# Fitting a nanobody to a greasy, ridged patch on a nematode cystatin-domain protein

A surface patch that is mostly greasy but dotted with polar groups poses a double problem. The binder must cover the greasy part with side chains of the right size and shape, because a hole wastes contact and a bulge pushes the surfaces apart. It must also give the polar groups partners, since burying them unsatisfied is costly. Here one helix, a set of strands and several loops together formed such a patch.

The target was the cystatin domain-containing protein from the nematode *Acrobeloides nanus*. The best-known cystatins inhibit cysteine proteases. The binder was a nanobody, a single antibody domain that makes contact mainly through three loops, CDR1, CDR2 and CDR3. Every structure and every binding effect described here was computed, not measured at the bench.

Target sequence: MNKRLYALFLFSVFCWYNIFVSGQCSLPGGICNQDPNSTEFQNVLKLALDEFNTKEQKNCDCLYETISVSNVSSQVVAGLLWRFEAVVAPNCDKGVQPQAYNFTVWIKVNGEAPEITWTPA

Starting nanobody sequence: QVKLEESGGGLVQAGRSLRLSCAASEHISSFFLMGWFRQAPGKERESVAVIATLGGRTSYADSVKGRFTISRDNAKKTLYLQMNSLKPEDTAVYYCAAIDLDNPTTTSWGQGTQVTVSS

Folding the sequences together gives this model.
């Protein structure tokens, strides 16, 4: 019969099991949901917003601020890796529609500045 | 500025254990994470173990998994590294490091403590 199909089935089950196990919060390197109101995350959010405003702000007197934050998680890897979704809008231009972004903030242990990226949600 | 002071290094026979300590000038809640790093002569400094402040989660270099354990005592503002089953390859200067919540662009380092593992 199909040796290739049987092997692909076993490989898929093995990959799913490993992904599920490695994603649990209690495991090393696991992804953990985090309280958006924690002091730790609020400092992360400030870092992310400061970088976002540096790159995306068009008016120095008009800062982007969060309207909402959701799906906050962190992961201990080569440092501390945070992920979250934030809906942002500028604080002085009511005509600009709020926009959602997925943020990644990587706080490194090697003396380099945090690496901060975002993509439209 | 955070001050970190390592202790507990020394000369030890292969297969034996050591426990390193790192006293911090600030409460552990002041940091995103703390960690142990090491540097052997002629090599780059490498991560050994890290512990996140929130939730106490850890990560280890593959070369030390199962032998080394990072831990902390929040009341004593102290980070530990329990090093079991030591090998000559573990010989290095060991450094404590911390990343402050308020200044995460800069890693604070201790002065280092020498660990020498003889065969």
């Amino acid at each position: 019969m199909n040796k290739r199909l049987y092997a692909l089935f076993l490989f898929s089950v093995f990959c799913w099991y490993n992904i599920f196990v490695s994603g649990q919060c209690s495991l090393p390197g696991g992804i953990c949901n985090q309280d958006p109101n924690s002091t730790e995350f609020q400092n992360v959010l400030k870092l992310a917003l400061d970088e976002f405003n540096t790159k995306e702000q068009k008016n120095c007197d008009c800062l982007y601020e969060t309207i909402s934050v959701s799906n906050v998680s962190s992961q201990v890897v080569a440092g501390l890796l945070w992920r979250f979704e934030a809906v942002v809008a500028p604080n002085c231009d009511k005509g600009v529609q709020p926009q959602a972004y997925n943020f990644t903030v990587w706080i490194k242990v090697n003396g380099e500045a945090p690496e901060i990226t975002w993509t439209p949600a | 500025q955070v001050k970190l002071e390592e202790s507990g290094g020394g000369l030890v026979q292969a297969g034996r254990s050591l426990r390193l300590s790192c006293a911090a000038s600030e409460h552990i809640s002041s940091f995103f994470l703390m960690g142990w790093f090491r540097q052997a002569p002629g090599k780059e400094r490498e991560s050994v173990a890290v512990i996140a402040t929130l939730g106490g989660r850890t990560s280890y270099a593959d070369s030390v998994k199962g032998r080394f354990t990072i831990s902390r005592d929040n009341a004593k503002k102290t980070l530990y590294l329990q090093m079991n089953s030591l090998k000559p390859e573990d010989t290095a200067v060991y450094y404590c490091a911390a990343i402050d919540l308020d200044n995460p662009t800069t890693t604070s380092w201790g002065q280092g403590t020498q660990v020498t593992v003889s065969s």

Residues are numbered sequentially along each chain. The template is the best design so far, and only a candidate predicted to bind better replaced it.

## The starting interface

In the starting model, the binder's Phe32 and Leu33 (CDR1) covered greasy target residues, including Leu80. In CDR2, Leu54 lay against the target's Gln34 and Glu40, while Arg57 hydrogen-bonded to Ser74. In CDR3, Pro104 sat by Leu47 and Pro114, and the Thr107 side chain hydrogen-bonded to the backbone of Gly111.

## CDR3, CDR2 and CDR1 against the strands and loops

The first candidate carried two CDR3 mutations, Asp102 to Tyr and Thr107 to Pro. With both in place, binding was predicted to fall. Asp102 had only grazed the target's Asn43, whereas Thr107 had held the Gly111 backbone. The model could not place either new side chain reliably. Proline has no side-chain hydroxyl to replace threonine's hydrogen bond, which may have contributed, but the two mutations were not separated.

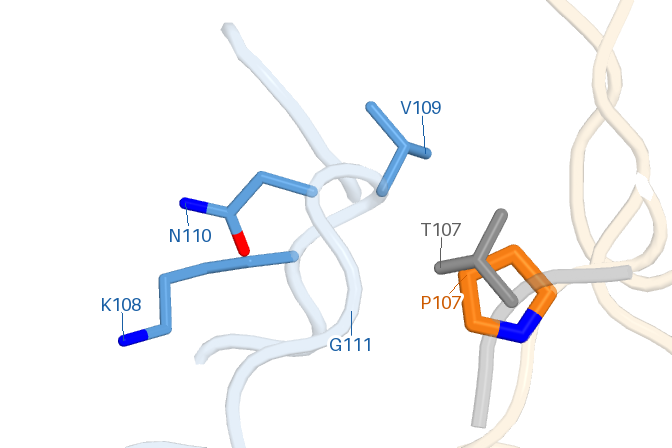
Thr107 to Pro near the target's Lys108, Val109, Asn110 and Gly111, with the old side chain in gray, the new one in orange and target residues in blue. These views use one predicted model apiece and draw its polar contacts as dashes; the text follows the consensus of the predictions, so the two can differ.

Next came Leu54 to Trp in CDR2. Provided Trp54 was present, the binder's hold on the target was predicted to stay about the same. Leu54 had touched Gln34 and Glu40; Trp54 kept only Glu40. The larger aromatic ring probably gained little because it found no additional partner in this setting.

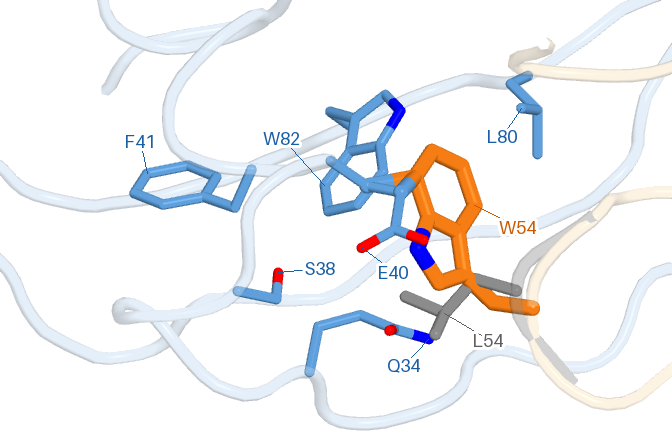
Leu54 to Trp beside the target's Gln34, Glu40, Leu80 and Trp82.

Another candidate paired Leu33 to Tyr in CDR1 with Arg57 to Tyr in CDR2: predicted binding was down versus the template. Leu33 had rested on the target's Gly79, Leu80 and Val109. Arg57 had covered Cys32 and Val76 and hydrogen-bonded to both the backbone and side chain of Ser74. Neither tyrosine settled into a trustworthy position. Tyrosine is bulkier than leucine and lacks arginine's charge, so either swap could have been at fault.

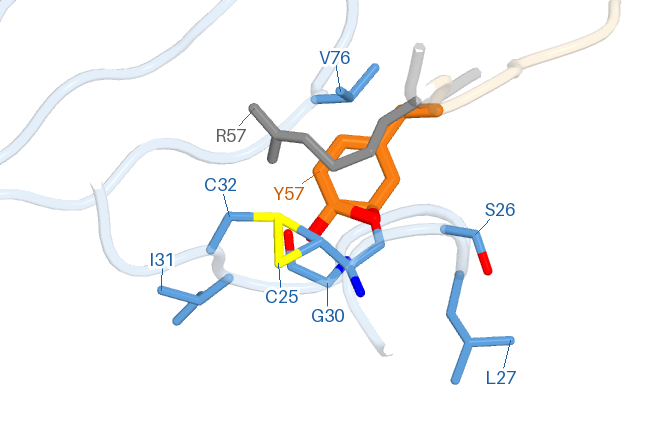
Arg57 to Tyr near the target's Cys25, Gly30, Cys32 and Val76.

Leu33 to Val, a smaller change at the same CDR1 position, was then tried alone. The variant was predicted to be affinity-preserving. Val33 kept Val109 but gave up Gly79 and Leu80. Elsewhere, Ser59 gained a hydrogen bond to the Val76 backbone and Ile99 reached Lys108, while Leu54, Pro104 and Thr105 each lost a contact. These gains and losses may roughly have cancelled.

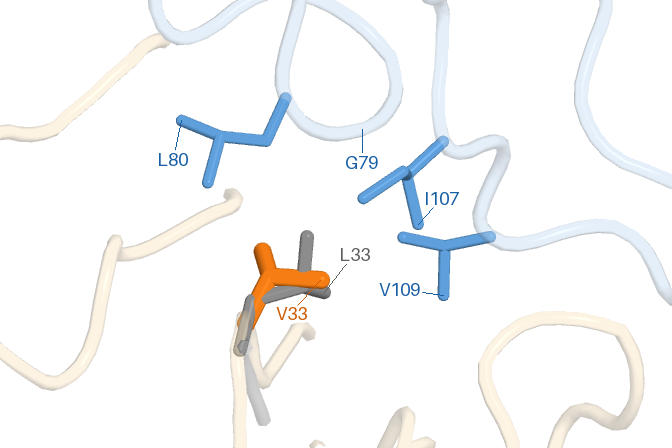
Leu33 to Val near the target's Gly79, Leu80, Ile107 and Val109.

Two neighboring CDR2 mutations followed, Arg57 to Glu and Thr58 to Ile. With them in place, binding was predicted to stay level. Glu57 still lay against Cys32 and Val76 and added Cys25, but Arg57's hydrogen bonds to Ser74 were gone. Thr58 had brushed Pro28, Gly29 and Val76; Ile58 held no lasting contact. The retained packing at position 57 may have offset the lost hydrogen bonds, though the pairing leaves this open.

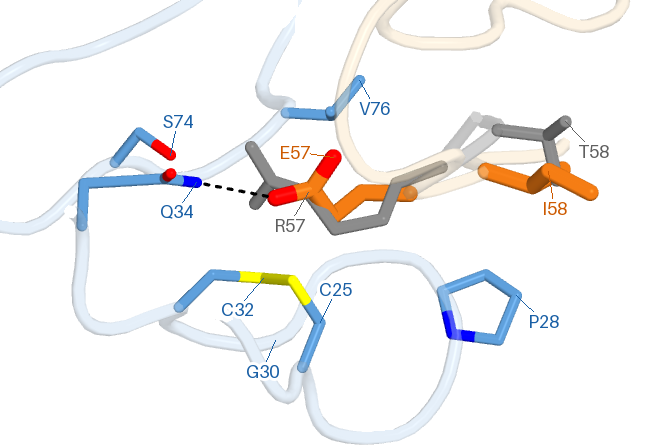
Arg57 to Glu and Thr58 to Ile near the target's Cys25, Pro28, Cys32, Ser74 and Val76.

## CDR3 and CDR2 along the helix

Attention returned to CDR3 with Pro104 to Arg and Thr107 to Phe. Provided both were present, the binder's hold was predicted to loosen. Pro104 had sat against Leu47 and Pro114, and Thr107 had bonded to the Gly111 backbone; neither replacement could be positioned with confidence. Placing a charged arginine beside greasy residues is one plausible cost, and losing threonine's hydroxyl is another.

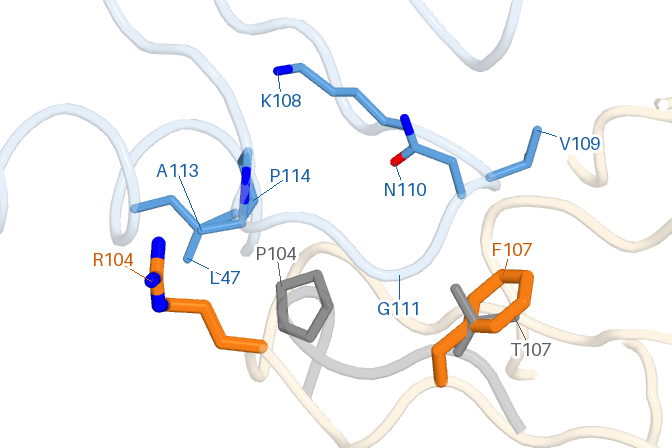
Pro104 to Arg and Thr107 to Phe, laid onto the earlier pose, near the target's Leu47, Gly111, Ala113 and Pro114.

Leu54 to Trp then reappeared, now joined by Gly55 to Asp: predicted binding was up versus the template. Trp54 again met Glu40, but this time also covered Leu80 and Trp82. Asp55 only skimmed Gln34, where Gly55 had made no lasting contact, and Ile99 lost Ile107. The broader aromatic packing is a likely source of the gain. Since Trp54 alone had been level and Asp55 was never tested alone, the credit belongs to the pair. Both mutations entered the template.

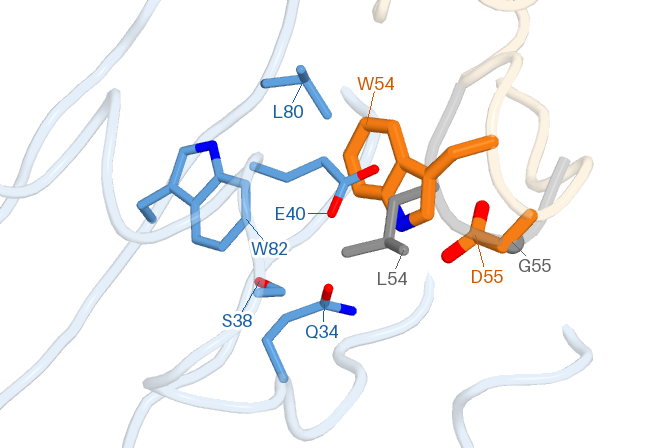
Leu54 to Trp and Gly55 to Asp near the target's Gln34, Glu40, Leu80 and Trp82.

On that new template, Pro104 was changed to Leu. The variant was predicted to be affinity-enhancing. Pro104 now touched Leu47 and Ile107; Leu104 kept both and added Asn43 and Val44, reaching further along the target's helix. Leucine's longer, flexible greasy side chain probably filled this groove better than proline's compact ring. Leu104 joined the template.

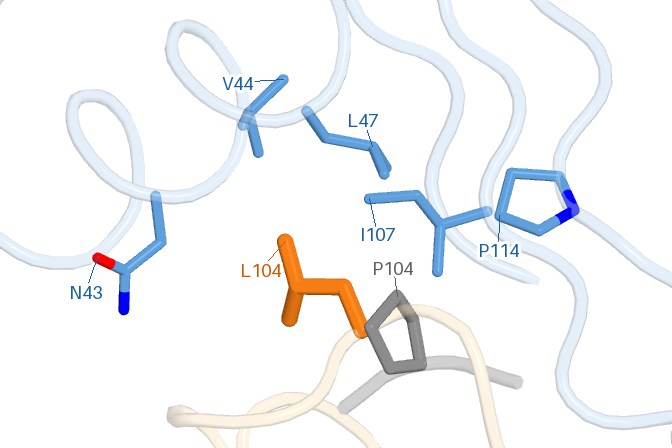
Pro104 to Leu near the target's Asn43, Val44, Leu47 and Ile107.

The same position was then cut back, Leu104 to Ala. With Ala104 in place, binding was predicted to fall by a large margin. Only the contact with Ile107 survived; Asn43, Val44 and Leu47 were all lost. Phe32 also let go of Trp82, and Phe37 of Asn110, although Ile99 regained Ile107. Alanine was probably too short to fill the space that leucine had occupied.

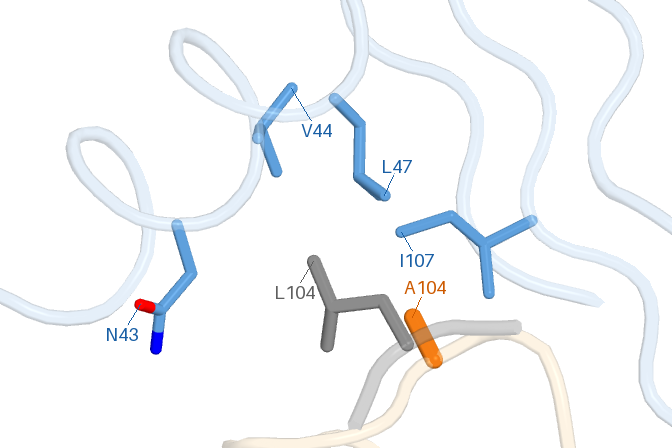
Leu104 to Ala near the target's Asn43, Val44, Leu47 and Ile107.

## The strand face and its aromatic edge

In CDR2, Ala52 to Arg put a long, charged side chain where a tiny one had been. Provided Arg52 was present, the binder's hold was predicted to loosen greatly. This happened despite new contacts: Ala52 had merely grazed Val76 and Leu80, while Arg52 covered both, touched Cys32 and hydrogen-bonded to Ser74. Meanwhile, Arg57 lost Cys32 and its own hydrogen bonds to Ser74. The newcomer seems to have displaced a useful neighbor, and crowding two positive charges together may have added to the cost.

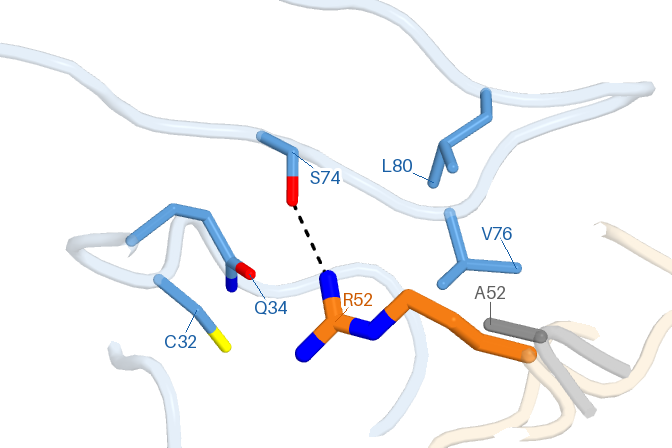
Ala52 to Arg near the target's Cys32, Ser74, Val76 and Leu80.

Ile99 to Leu, in CDR3, rearranged a greasy side chain without changing its size: predicted binding was flat versus the template. Ile99 had rested on Val109; Leu99 only skimmed Ile107, Lys108 and Val109. Thr107 gained a hydrogen bond to the Val109 backbone, which may have compensated.

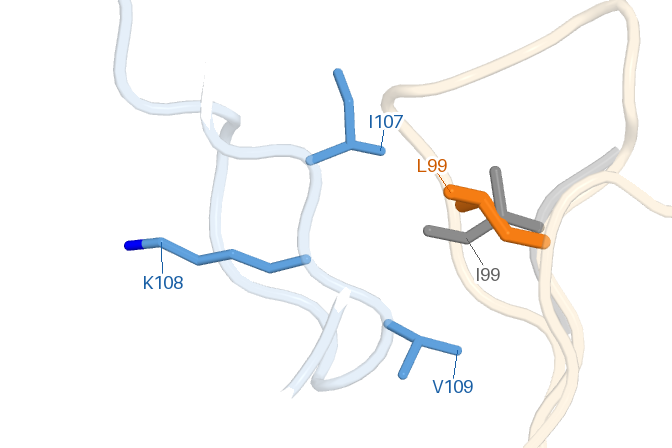
Ile99 to Leu near the target's Ile107, Lys108 and Val109.

In CDR1, Phe32 to Lys replaced an aromatic ring with a charged chain. The variant was predicted to be affinity-lowering. Phe32 had touched Glu40, Val44, Leu80, Trp82 and Ile107, whereas Lys32 kept no lasting contact, even with the oppositely charged Glu40. Trp54 also lost Glu40 and Trp82. A lysine probably could not replace the broad greasy surface of the ring.

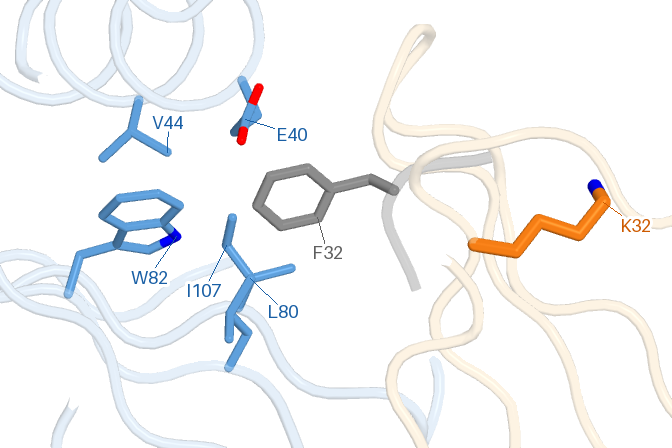
Phe32 to Lys near the target's Glu40, Val44, Leu80, Trp82 and Ile107.

Trp54 to Ser and Ile99 to Val were combined next. With both in place, binding was predicted to stay level. Ser54 kept Glu40 but lost Leu80 and Trp82, while Val99 still lay against Val109. Ala52 picked up Leu80, perhaps covering part of the surface that the tryptophan had left.

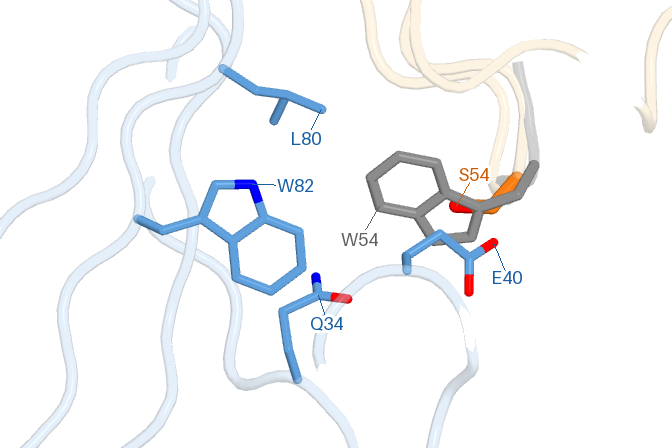
Trp54 to Ser near the target's Gln34, Glu40, Leu80 and Trp82.

## The center beneath Val109 and the edge at Asn43

Val50 to Gln brought a polar side chain into the middle of CDR2's contact surface. Provided Gln50 was present, the binder's hold was predicted to be about the same. Val50 had lain against Val76 and Ala78; Gln50 kept Ala78, exchanged Val76 for Val109 and hydrogen-bonded to the Gly79 backbone. That bond may have paid for burying a polar group.

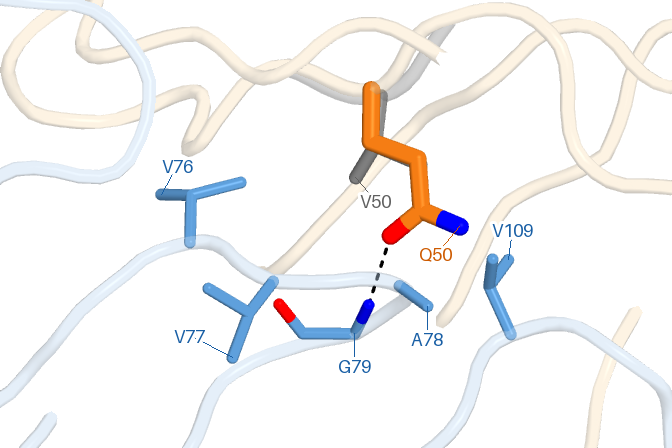
Val50 to Gln near the target's Val76, Ala78, Gly79 and Val109.

A larger replacement, Val50 to Phe, was paired with Ile99 to Leu: predicted binding was flat versus the template. Phe50 met Ala78 and Val109, while Leu99 merely grazed Ile107 and Lys108. Trp54 gained a hydrogen bond to Gln34 and Ser59 one to the Val77 backbone, but Thr107 lost its bond to Gly111. This mixture of changes does not single out a cause.

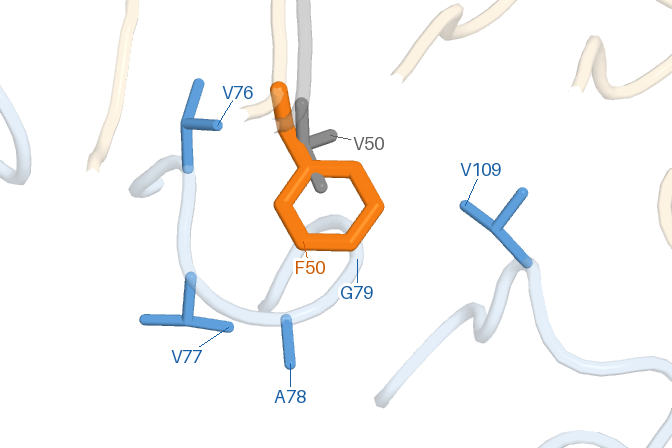
Val50 to Phe near the target's Val76, Ala78, Gly79 and Val109.

Leu33 to Val was tried again, now beside Trp54, Asp55 and Leu104. The variant was predicted to be affinity-enhancing. Val33 exchanged Gly79 and Leu80 for Val109, while Val50 also reached Val109 and Ala52 reached Leu80. The smaller side chain may have let its neighbors settle closer. The same mutation had been level earlier, so its value appears to depend on its surroundings. Val33 entered the template.

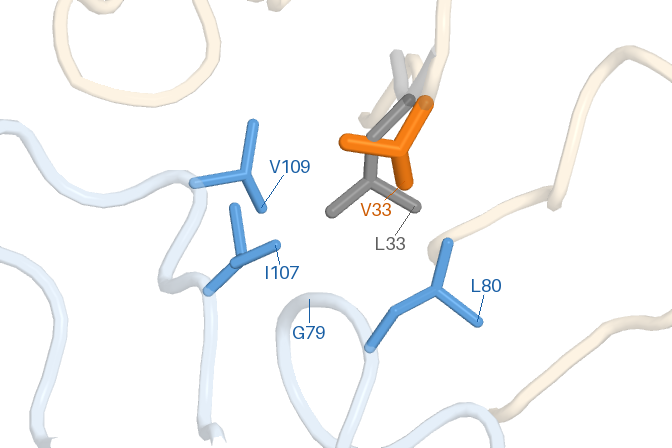
Leu33 to Val near the target's Gly79, Leu80, Ile107 and Val109.

Asp102 to Gly, in CDR3, removed a side chain altogether. With Gly102 in place, binding was predicted to stay level. Asp102 had only brushed Asn43, and Gly102 made no lasting contact, so there was probably little to lose.

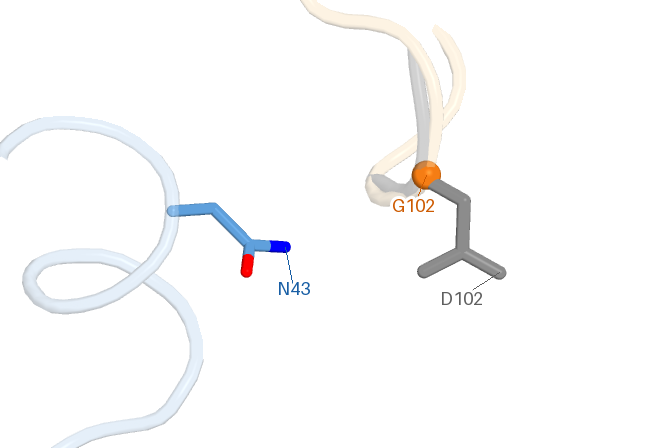
Asp102 to Gly near the target's Asn43.

The overall best was therefore the template carrying Val33, Trp54, Asp55 and Leu104, predicted to bind far better than the start.

Final nanobody sequence: QVKLEESGGGLVQAGRSLRLSCAASEHISSFFVMGWFRQAPGKERESVAVIATWDGRTSYADSVKGRFTISRDNAKKTLYLQMNSLKPEDTAVYYCAAIDLDNLTTTSWGQGTQVTVSS

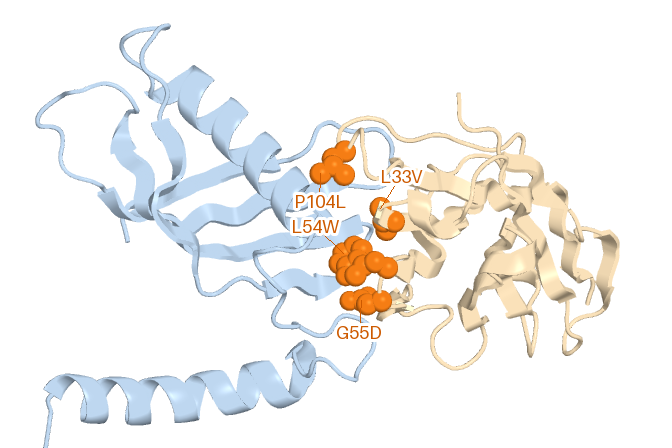
The complete final complex, with the target in pale blue, the binder in pale orange and the side chains that differ from the start as orange spheres.

## What this target wants from a binder

The predictions favored a greasy core facing the target's helix and strands. Position 104 wanted a leucine-sized greasy side chain: proline was weaker and alanine much weaker, while arginine failed only in company with Phe107. Position 32 favored phenylalanine over lysine. At position 33, valine was level in one setting and better in another; tyrosine was tested only alongside Tyr57, in a weaker pair.

CDR2 needed more careful reading. Trp54 with Asp55 improved the prediction, yet Trp54 alone did not, and Ser54 with Val99 was level, so tryptophan is an option rather than a requirement. Position 52 favored a small residue over arginine, even though arginine made more contacts of its own. Arg57 bonded well to Ser74, but Glu57 with Ile58 was also level, so its charge is not clearly essential.

Positions 50, 99 and 102 tolerated the changes tried, apart from the unresolved Tyr102 and Pro107 pair. Keeping Thr107 is a cautious choice, since both candidates that replaced it were predicted weaker, though each carried a second mutation. The broader lesson is to fill the greasy groove, keep bulk and charge out of tight spots, and judge a new contact by what its neighbors lose.